Q: The target is a bacterial helix-turn-helix protein, possibly one domain of it: MTPLSIATLRKNMNLSQAEFAQLFGAHFMTISKWERGIVAPSAYQEALLQQFERAVEAKQKQAAEEIKRLLVGAGVVAALAWLFTVK

The starting minibinder is: SASEEFLEEARENFRNIQRVYERPLRRLEESDDDGDDDEVEKLKSTIIILSLVLDYMRELIEALERA

Co-folded model of the target and the binder:
Amino acid sequence: MTPLSIATLRKNMNLSQAEFAQLFGAHFMTISKWERGIVAPSAYQEALLQQFERAVEAKQKQAAEEIKRLLVGAGVVAALAWLFTVK
Amino acid sequence: SASEEFLEEARENFRNIQRVYERPLRRLEESDDDGDDDEVEKLKSTIIILSLVLDYMRELIEALERA
């Protein structure tokens, strides 16, 4: 995910950088560095970010189930394939 | 298969998410219904999002344990 998309995700979850960092067991400075593009998330952290984004999209898209399926399906399928199969 | 380190990290993150999840629950119980509707809606949204993540994380952990 890009630095901008990480910041957008956090704000859509209504979490401060400190609260968001707690989800990863990290310090708020780690989130600040991600959002400024100074440090990239690890592969595991990226997978967590994708899971959070899946949940936000499910909550925000009430009447857009068809659009949700297209957007979430592409991201969710890739994340699940990576996490479950590790192929 | 997934490494044992990855599985242990997933378990820790599940507990961290549970801890963060409990905070907006308490704040919602403490808020008045005549309070800021925007604040209440944000708390409810956060609770729903984190609940979905916890369900997904549970499924992920179970899948990793079988692999």

A: Every structure and every effect on binding here is a computed prediction, not a measurement.

Q: The first variant is P24F, in the binder's first helix, where the proline has no steady contact with the target. Keep or toss, binding-wise?

A: Keep; predicted binding improves greatly, making this the best design so far. F24 rests against the target's L15 and E19. Binder R27 also gains a salt bridge to E19, and binder T46 reaches L15. The ring probably covers unused surface, and removing a proline may also steady the helix.

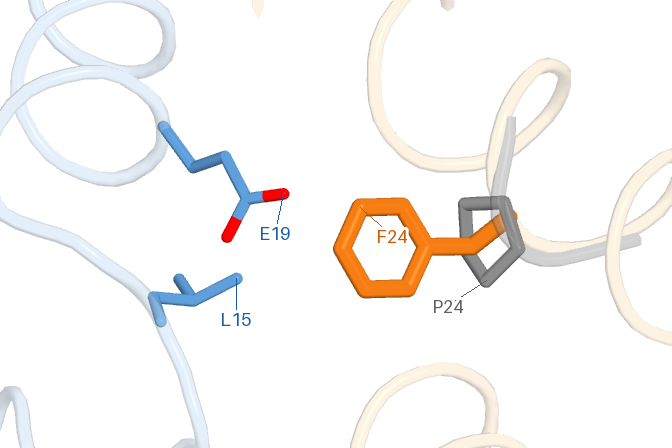
P24F beside target L15 and E19, with the old side chain in gray overlaid on the new pose, the new one orange and target residues blue. These views use one predicted model apiece and draw its polar contacts as dashes; the description keeps to bonds found in a majority of the models.

Q: F6, in the first helix, lies against target Y44. Is F6E bad news for binding?

A: No, the prediction is neutral, and F6 stays. The glutamate has no steady target contact, which suggests that the aromatic pairing contributes little here.

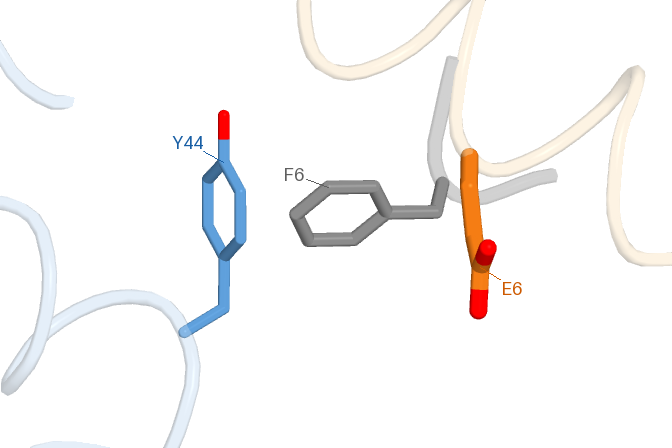
F6E with target Y44.

Q: Binder D37 is in a loop, off the interface, and Y56 in the second helix grazes target Q51. Tell me what D37V/Y56N does to affinity.

A: It leaves predicted affinity about the same, so neither replacement is kept. V37 makes no steady contact and N56 still grazes Q51. So light a touch apparently needs no large ring.

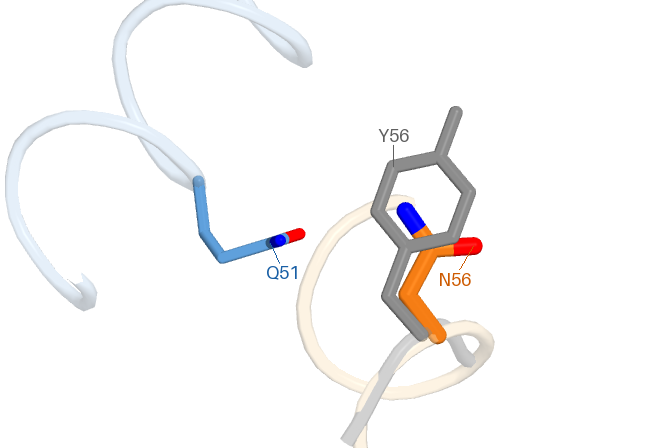
Y56N with target Q51.

Q: S31A/S45V changes a loop serine with no steady target contact and a second-helix serine that brushes target N14 and K59. Keep or toss?

A: Toss; modelled binding worsens. A31 stays off the target, while V45 brushes its N12 and N14. Target N14 loses its packing with binder K42 and its hydrogen bond to binder T46. The branched valine may crowd this spot, but its effect cannot be separated from that of S31A.

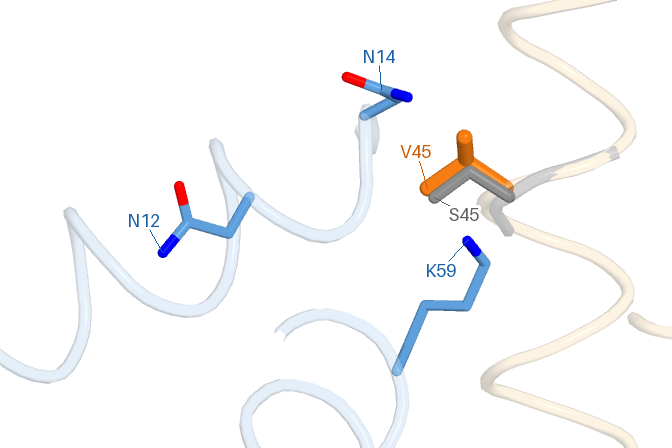
S45V with target N12, N14 and K59.

Q: E9Q/S45G changes that same second-helix serine, plus a first-helix glutamate resting on target Y44. Is it bad news?

A: No, it is neutral news for predicted binding, and the pair is not adopted. Q9 still rests on Y44, and G45 just reaches target K59. Binder T46 loses its hydrogen bond to target N14, so both that bond and the charge at binder position 9 look dispensable.

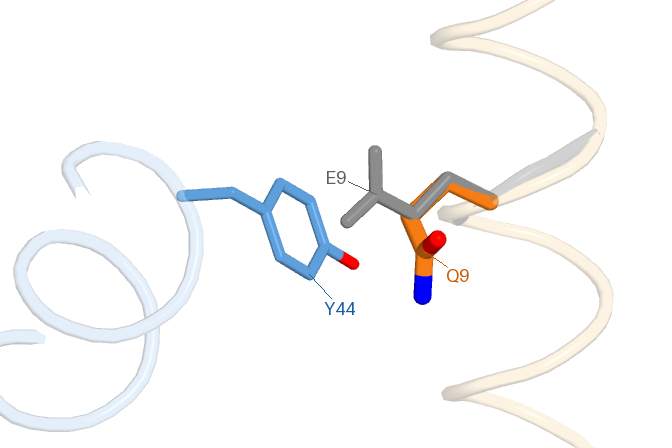
E9Q with target Y44, the old binder overlaid on the new pose.

Q: In the first helix, N16 lightly touches target Q22, L23, F24 and G25, and R27 forms the salt bridge to target E19. What does N16Y/R27L do to affinity?

A: It lowers predicted affinity sharply, and no reliable pose emerges. Leucine cannot form the salt bridge, and tyrosine may be too large for position 16. Either could be responsible.

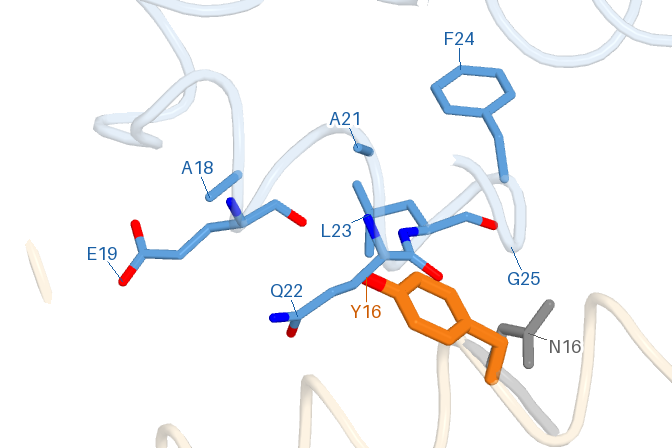
N16Y overlaid on the earlier pose, with target A18, E19 and A21 through G25.

Q: K44S/E62A replaces two charged residues in the second helix, neither in steady contact with the target. Keep or toss?

A: Either; computed binding is essentially unaffected, so the best design so far stands. The new side chains also stay off the target, and the bond from binder T46 to target N14 again goes at no evident cost.

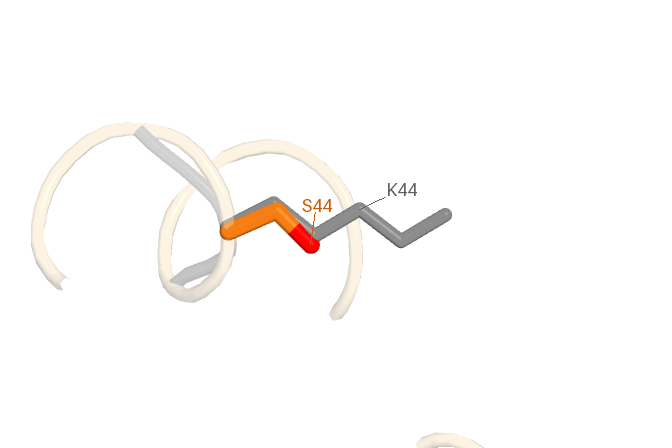
K44S, the old binder overlaid on the new pose, with no target residue near enough to draw.

Q: Back to binder E9, against target Y44. Is E9L bad news for binding?

A: No, predicted binding holds level, and E9 stays. Leucine also lies against Y44, and binder N16 settles onto target L23. Charged, polar and nonpolar side chains all seem able to supply the contact at position 9.

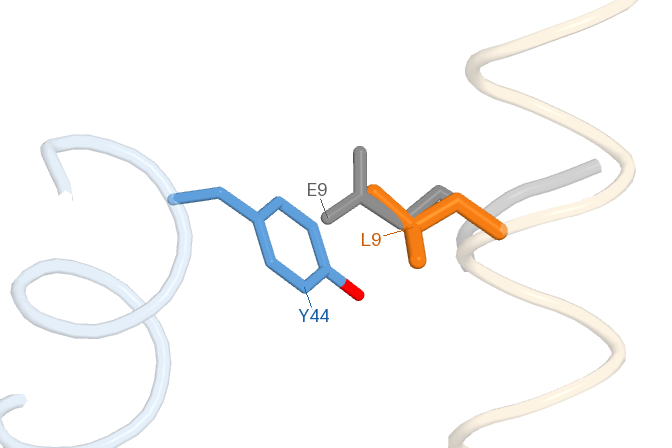
E9L with target Y44.

Q: Neither D32 in the binder's loop nor K44 in its second helix has a steady target contact. Tell me what D32I/K44S does to affinity.

A: It lowers it, by the prediction. Neither new residue engages the target steadily, and the lost bond from binder T46 to target N14 is also missing in neutral variants, so the contacts do not explain the drop. The earlier tolerance of K44S casts suspicion on D32I without proving it.

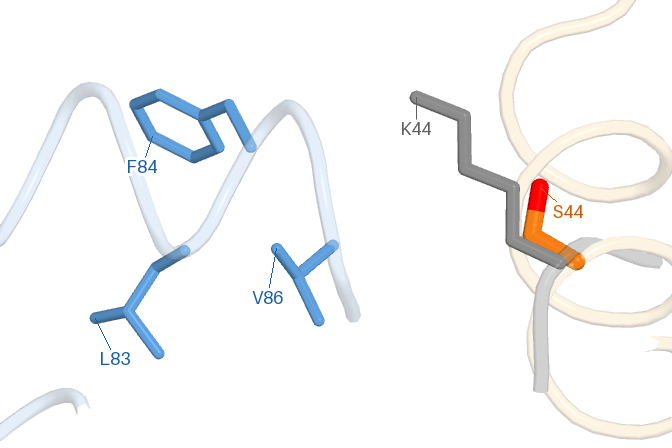
K44S with target L83, F84 and V86.

Q: I17 in the first helix presses on target L23 and F52, and I49 in the second on target M13, V56 and K59. Keep or toss I17F/I49L?

A: Toss; predicted binding is far worse, and the binder cannot be placed with confidence. Both replacements are hydrophobic, so shape probably matters at one or both sites: phenylalanine is larger than isoleucine, and leucine branches at a different carbon.

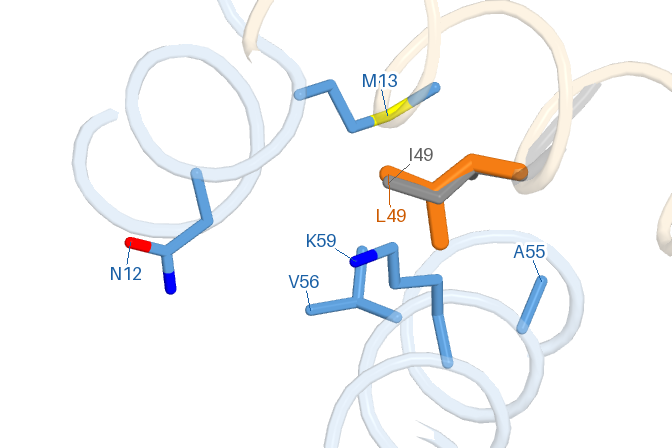
I49L overlaid on the earlier pose, with target N12, M13, A55, V56 and K59.

Q: In the second helix, S45 brushes target N14 and K59, and M57 skims target Y44 and L48. Is S45G/M57L bad news?

A: No, good news: predicted binding rises, and both join P24F in the best design so far. G45 grazes K59, L57 has no steady contact, and binder T46 loses its bond to N14. Binder I17, however, now reaches target L48, so the gain may come from closer seating of the hydrophobic face. S45G is neutral alongside E9Q, which points toward M57L or the combination.

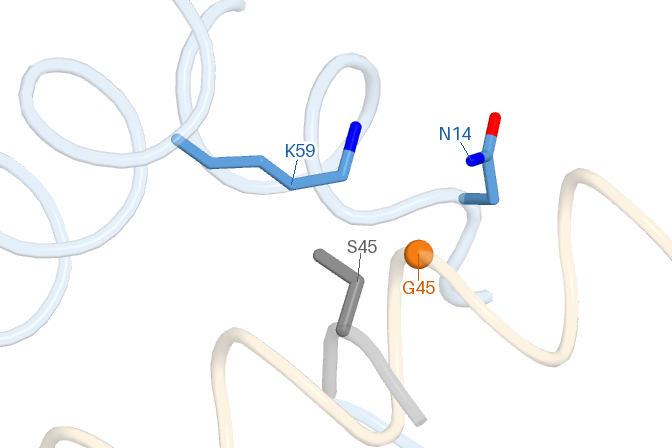
S45G with target N14 and K59.

Q: R23 in the first helix hydrogen-bonds to target Q22, and L52 in the second sits on target A55. What does R23T/L52F do to affinity?

A: It lowers the expected affinity. F52 spreads across target A55, A58 and K59, but T23 makes no steady contact and binder I17 leaves target L48. The lost hydrogen bond may matter, or the ring may prop the helices away from the target. A wider contact at one site need not help the whole interface.

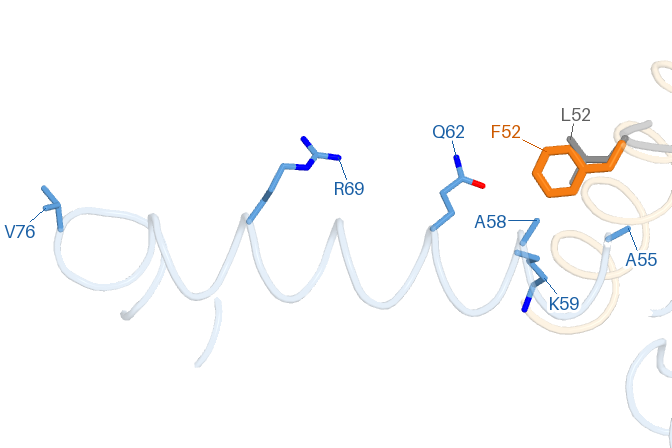
L52F with nearby target residues, including A55, A58 and K59.

Q: N16V/R23Y changes that same arginine, along with the first-helix asparagine now resting on target L23. Keep or toss?

A: Toss; modelled binding worsens greatly. V16 still meets L23, but Y23 loses the bond to target Q22. Binder N13 also parts from target L48, and binder F24 from target E19. Both variants lacking R23 fare worse, suggesting that its long polar reach is useful, though neither changes it alone.

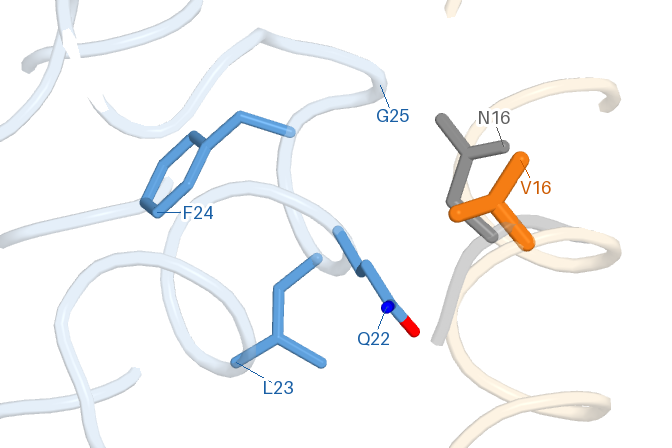
N16V with target Q22, L23, F24 and G25.

Q: Binder I17 now nestles among target L23, L48 and F52. Is I17Y bad news for binding?

A: Yes, predicted binding suffers badly, with no dependable pose. This time a single replacement is responsible. A bulky ring with a polar hydroxyl probably fits poorly into a nonpolar site that suits isoleucine.

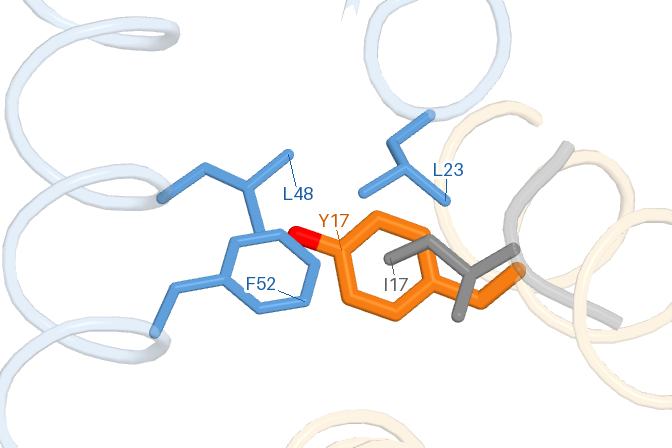
I17Y overlaid on the earlier pose, with target L23, L48 and F52.

Q: F6 and E9, in the first helix, both lie against target Y44. Tell me what F6E/E9Q does to affinity.

A: It raises predicted affinity, and both replacements enter the best design so far. The pose shifts, with E6 and Q9 both against Y44. Each appears in an earlier neutral variant, so the benefit may depend on their pairing or on S45G/M57L. Q9 might spare E6 a like charge one helical turn away, but the contacts do not settle it.

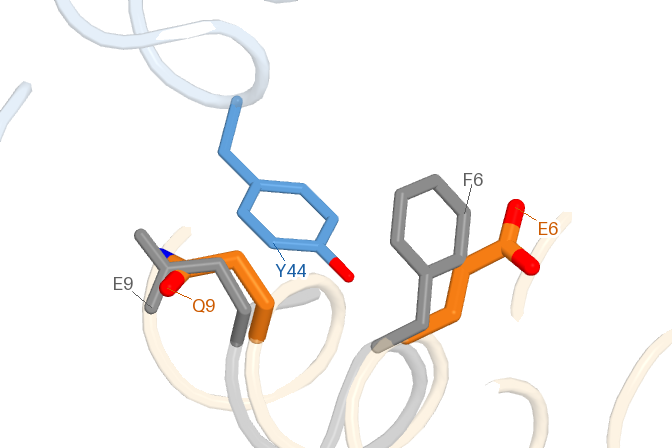
F6E/E9Q with target Y44.

Q: In the second helix, K42 leans on target N14, and L50 on target L23 and F52. Keep or toss K42H/L50K?

A: Toss; computed binding falls steeply, and no pose is trustworthy. Lysine at position 50 would push a charge into a hydrophobic patch, which is the likelier cause, although K42H may contribute.

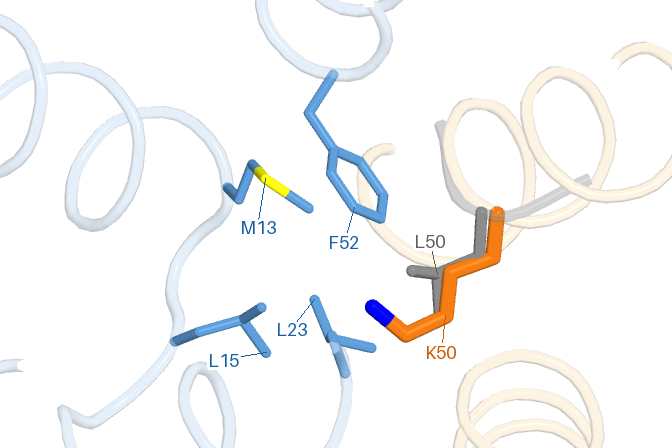
L50K overlaid on the earlier pose, with target M13, L15, L23 and F52.

Q: Binder N16 touches target L23, and binder I49 touches target M13, V56 and K59. Is N16H/I49P bad news?

A: Yes, binding is predicted to suffer. H16 moves to target G25, and P49 meets target A55 and V56 but gives up M13 and K59. New hydrogen bonds, from binder N13 to target Y44 and from the binder's K42 backbone to target N14, do not rescue it. Proline may distort the second helix, though the histidine's share is unknown.

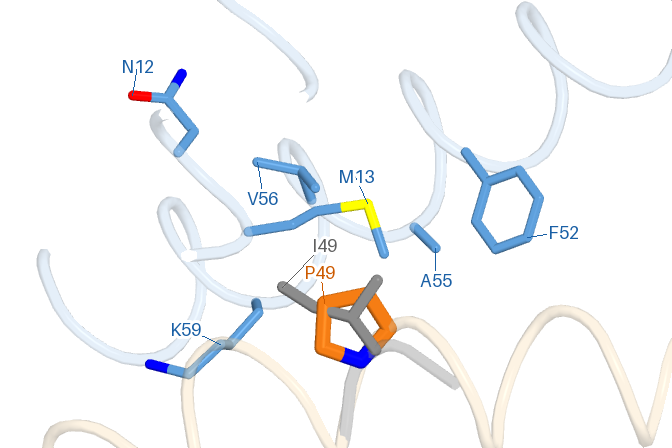
I49P with target N12, M13, F52, A55, V56 and K59.

Q: I17N/I48D replaces the isoleucine among target L23, L48 and F52, and a second-helix isoleucine lying along target K59. What does it do to affinity?

A: It lowers modelled affinity greatly. N17 still touches L23 and hydrogen-bonds to its backbone, D48 adds a salt bridge to K59, and binder N13 bonds to target Y44. But the pose shifts, and the binder loses packing from positions 13 and 17 to L48, 17 and 50 to F52, and 16 to L23. The polar gains apparently cannot repay that loss.

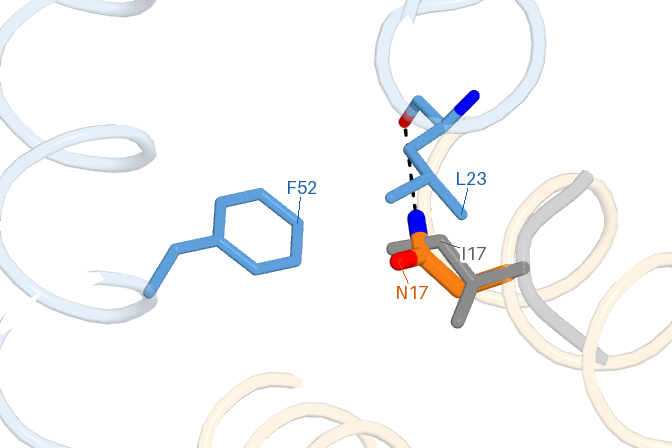
I17N with target L23 and F52, the old binder overlaid on the new pose.

Q: Binder F24 covers target L15 and E19, and binder L52 sits on target A55. Keep or toss F24D/L52S?

A: Toss; predicted binding is much weaker, and the binder's placement is uncertain. Aspartate would put a negative charge near E19, and serine offers A55 little nonpolar surface. Either or both may be at fault.

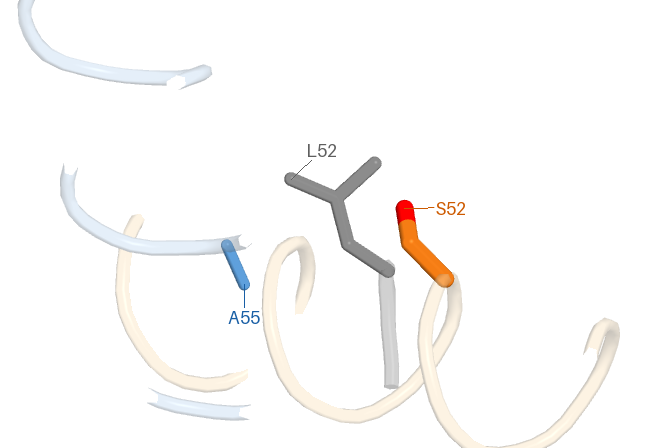
L52S overlaid on the earlier pose, with target A55.

Q: Which design is best overall?

A: The one carrying F6E/E9Q/P24F/S45G/M57L. Its interface is confidently modelled, and its predicted binding is far better than the starting design's.

Its sequence is: SASEEELEQARENFRNIQRVYERFLRRLEESDDDGDDDEVEKLKGTIIILSLVLDYLRELIEALERA

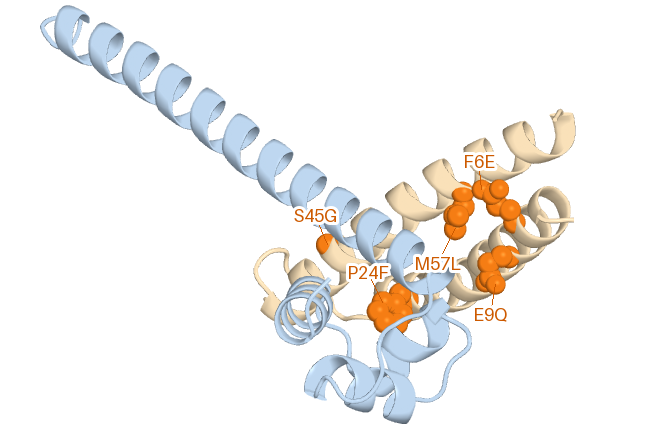
The final complex, with the target pale blue, the binder pale orange and the replaced side chains as orange spheres.

Q: What does this target want from a binder?

A: The predictions favor a closely fitted hydrophobic face. Binder I17, V20, L50 and V53 cover the target's L23, L48 and F52, while binder I48, I49 and L52 meet its M13, A55, V56 and K59. Isoleucine is favored at 17 and, less certainly, at 49. The clearest gain comes from phenylalanine at 24, which extends the face to target L15 and E19.

Around that face, they favor keeping arginines at binder positions 23 and 27 for target Q22 and E19, though that evidence comes from paired replacements. Binder G45 with L57 helps as a pair, as does E6 with Q9 beside target Y44. They disfavor large rings at 17, and variants that put charges, small polar groups or proline into the hydrophobic face, even when new hydrogen bonds or a salt bridge come with them.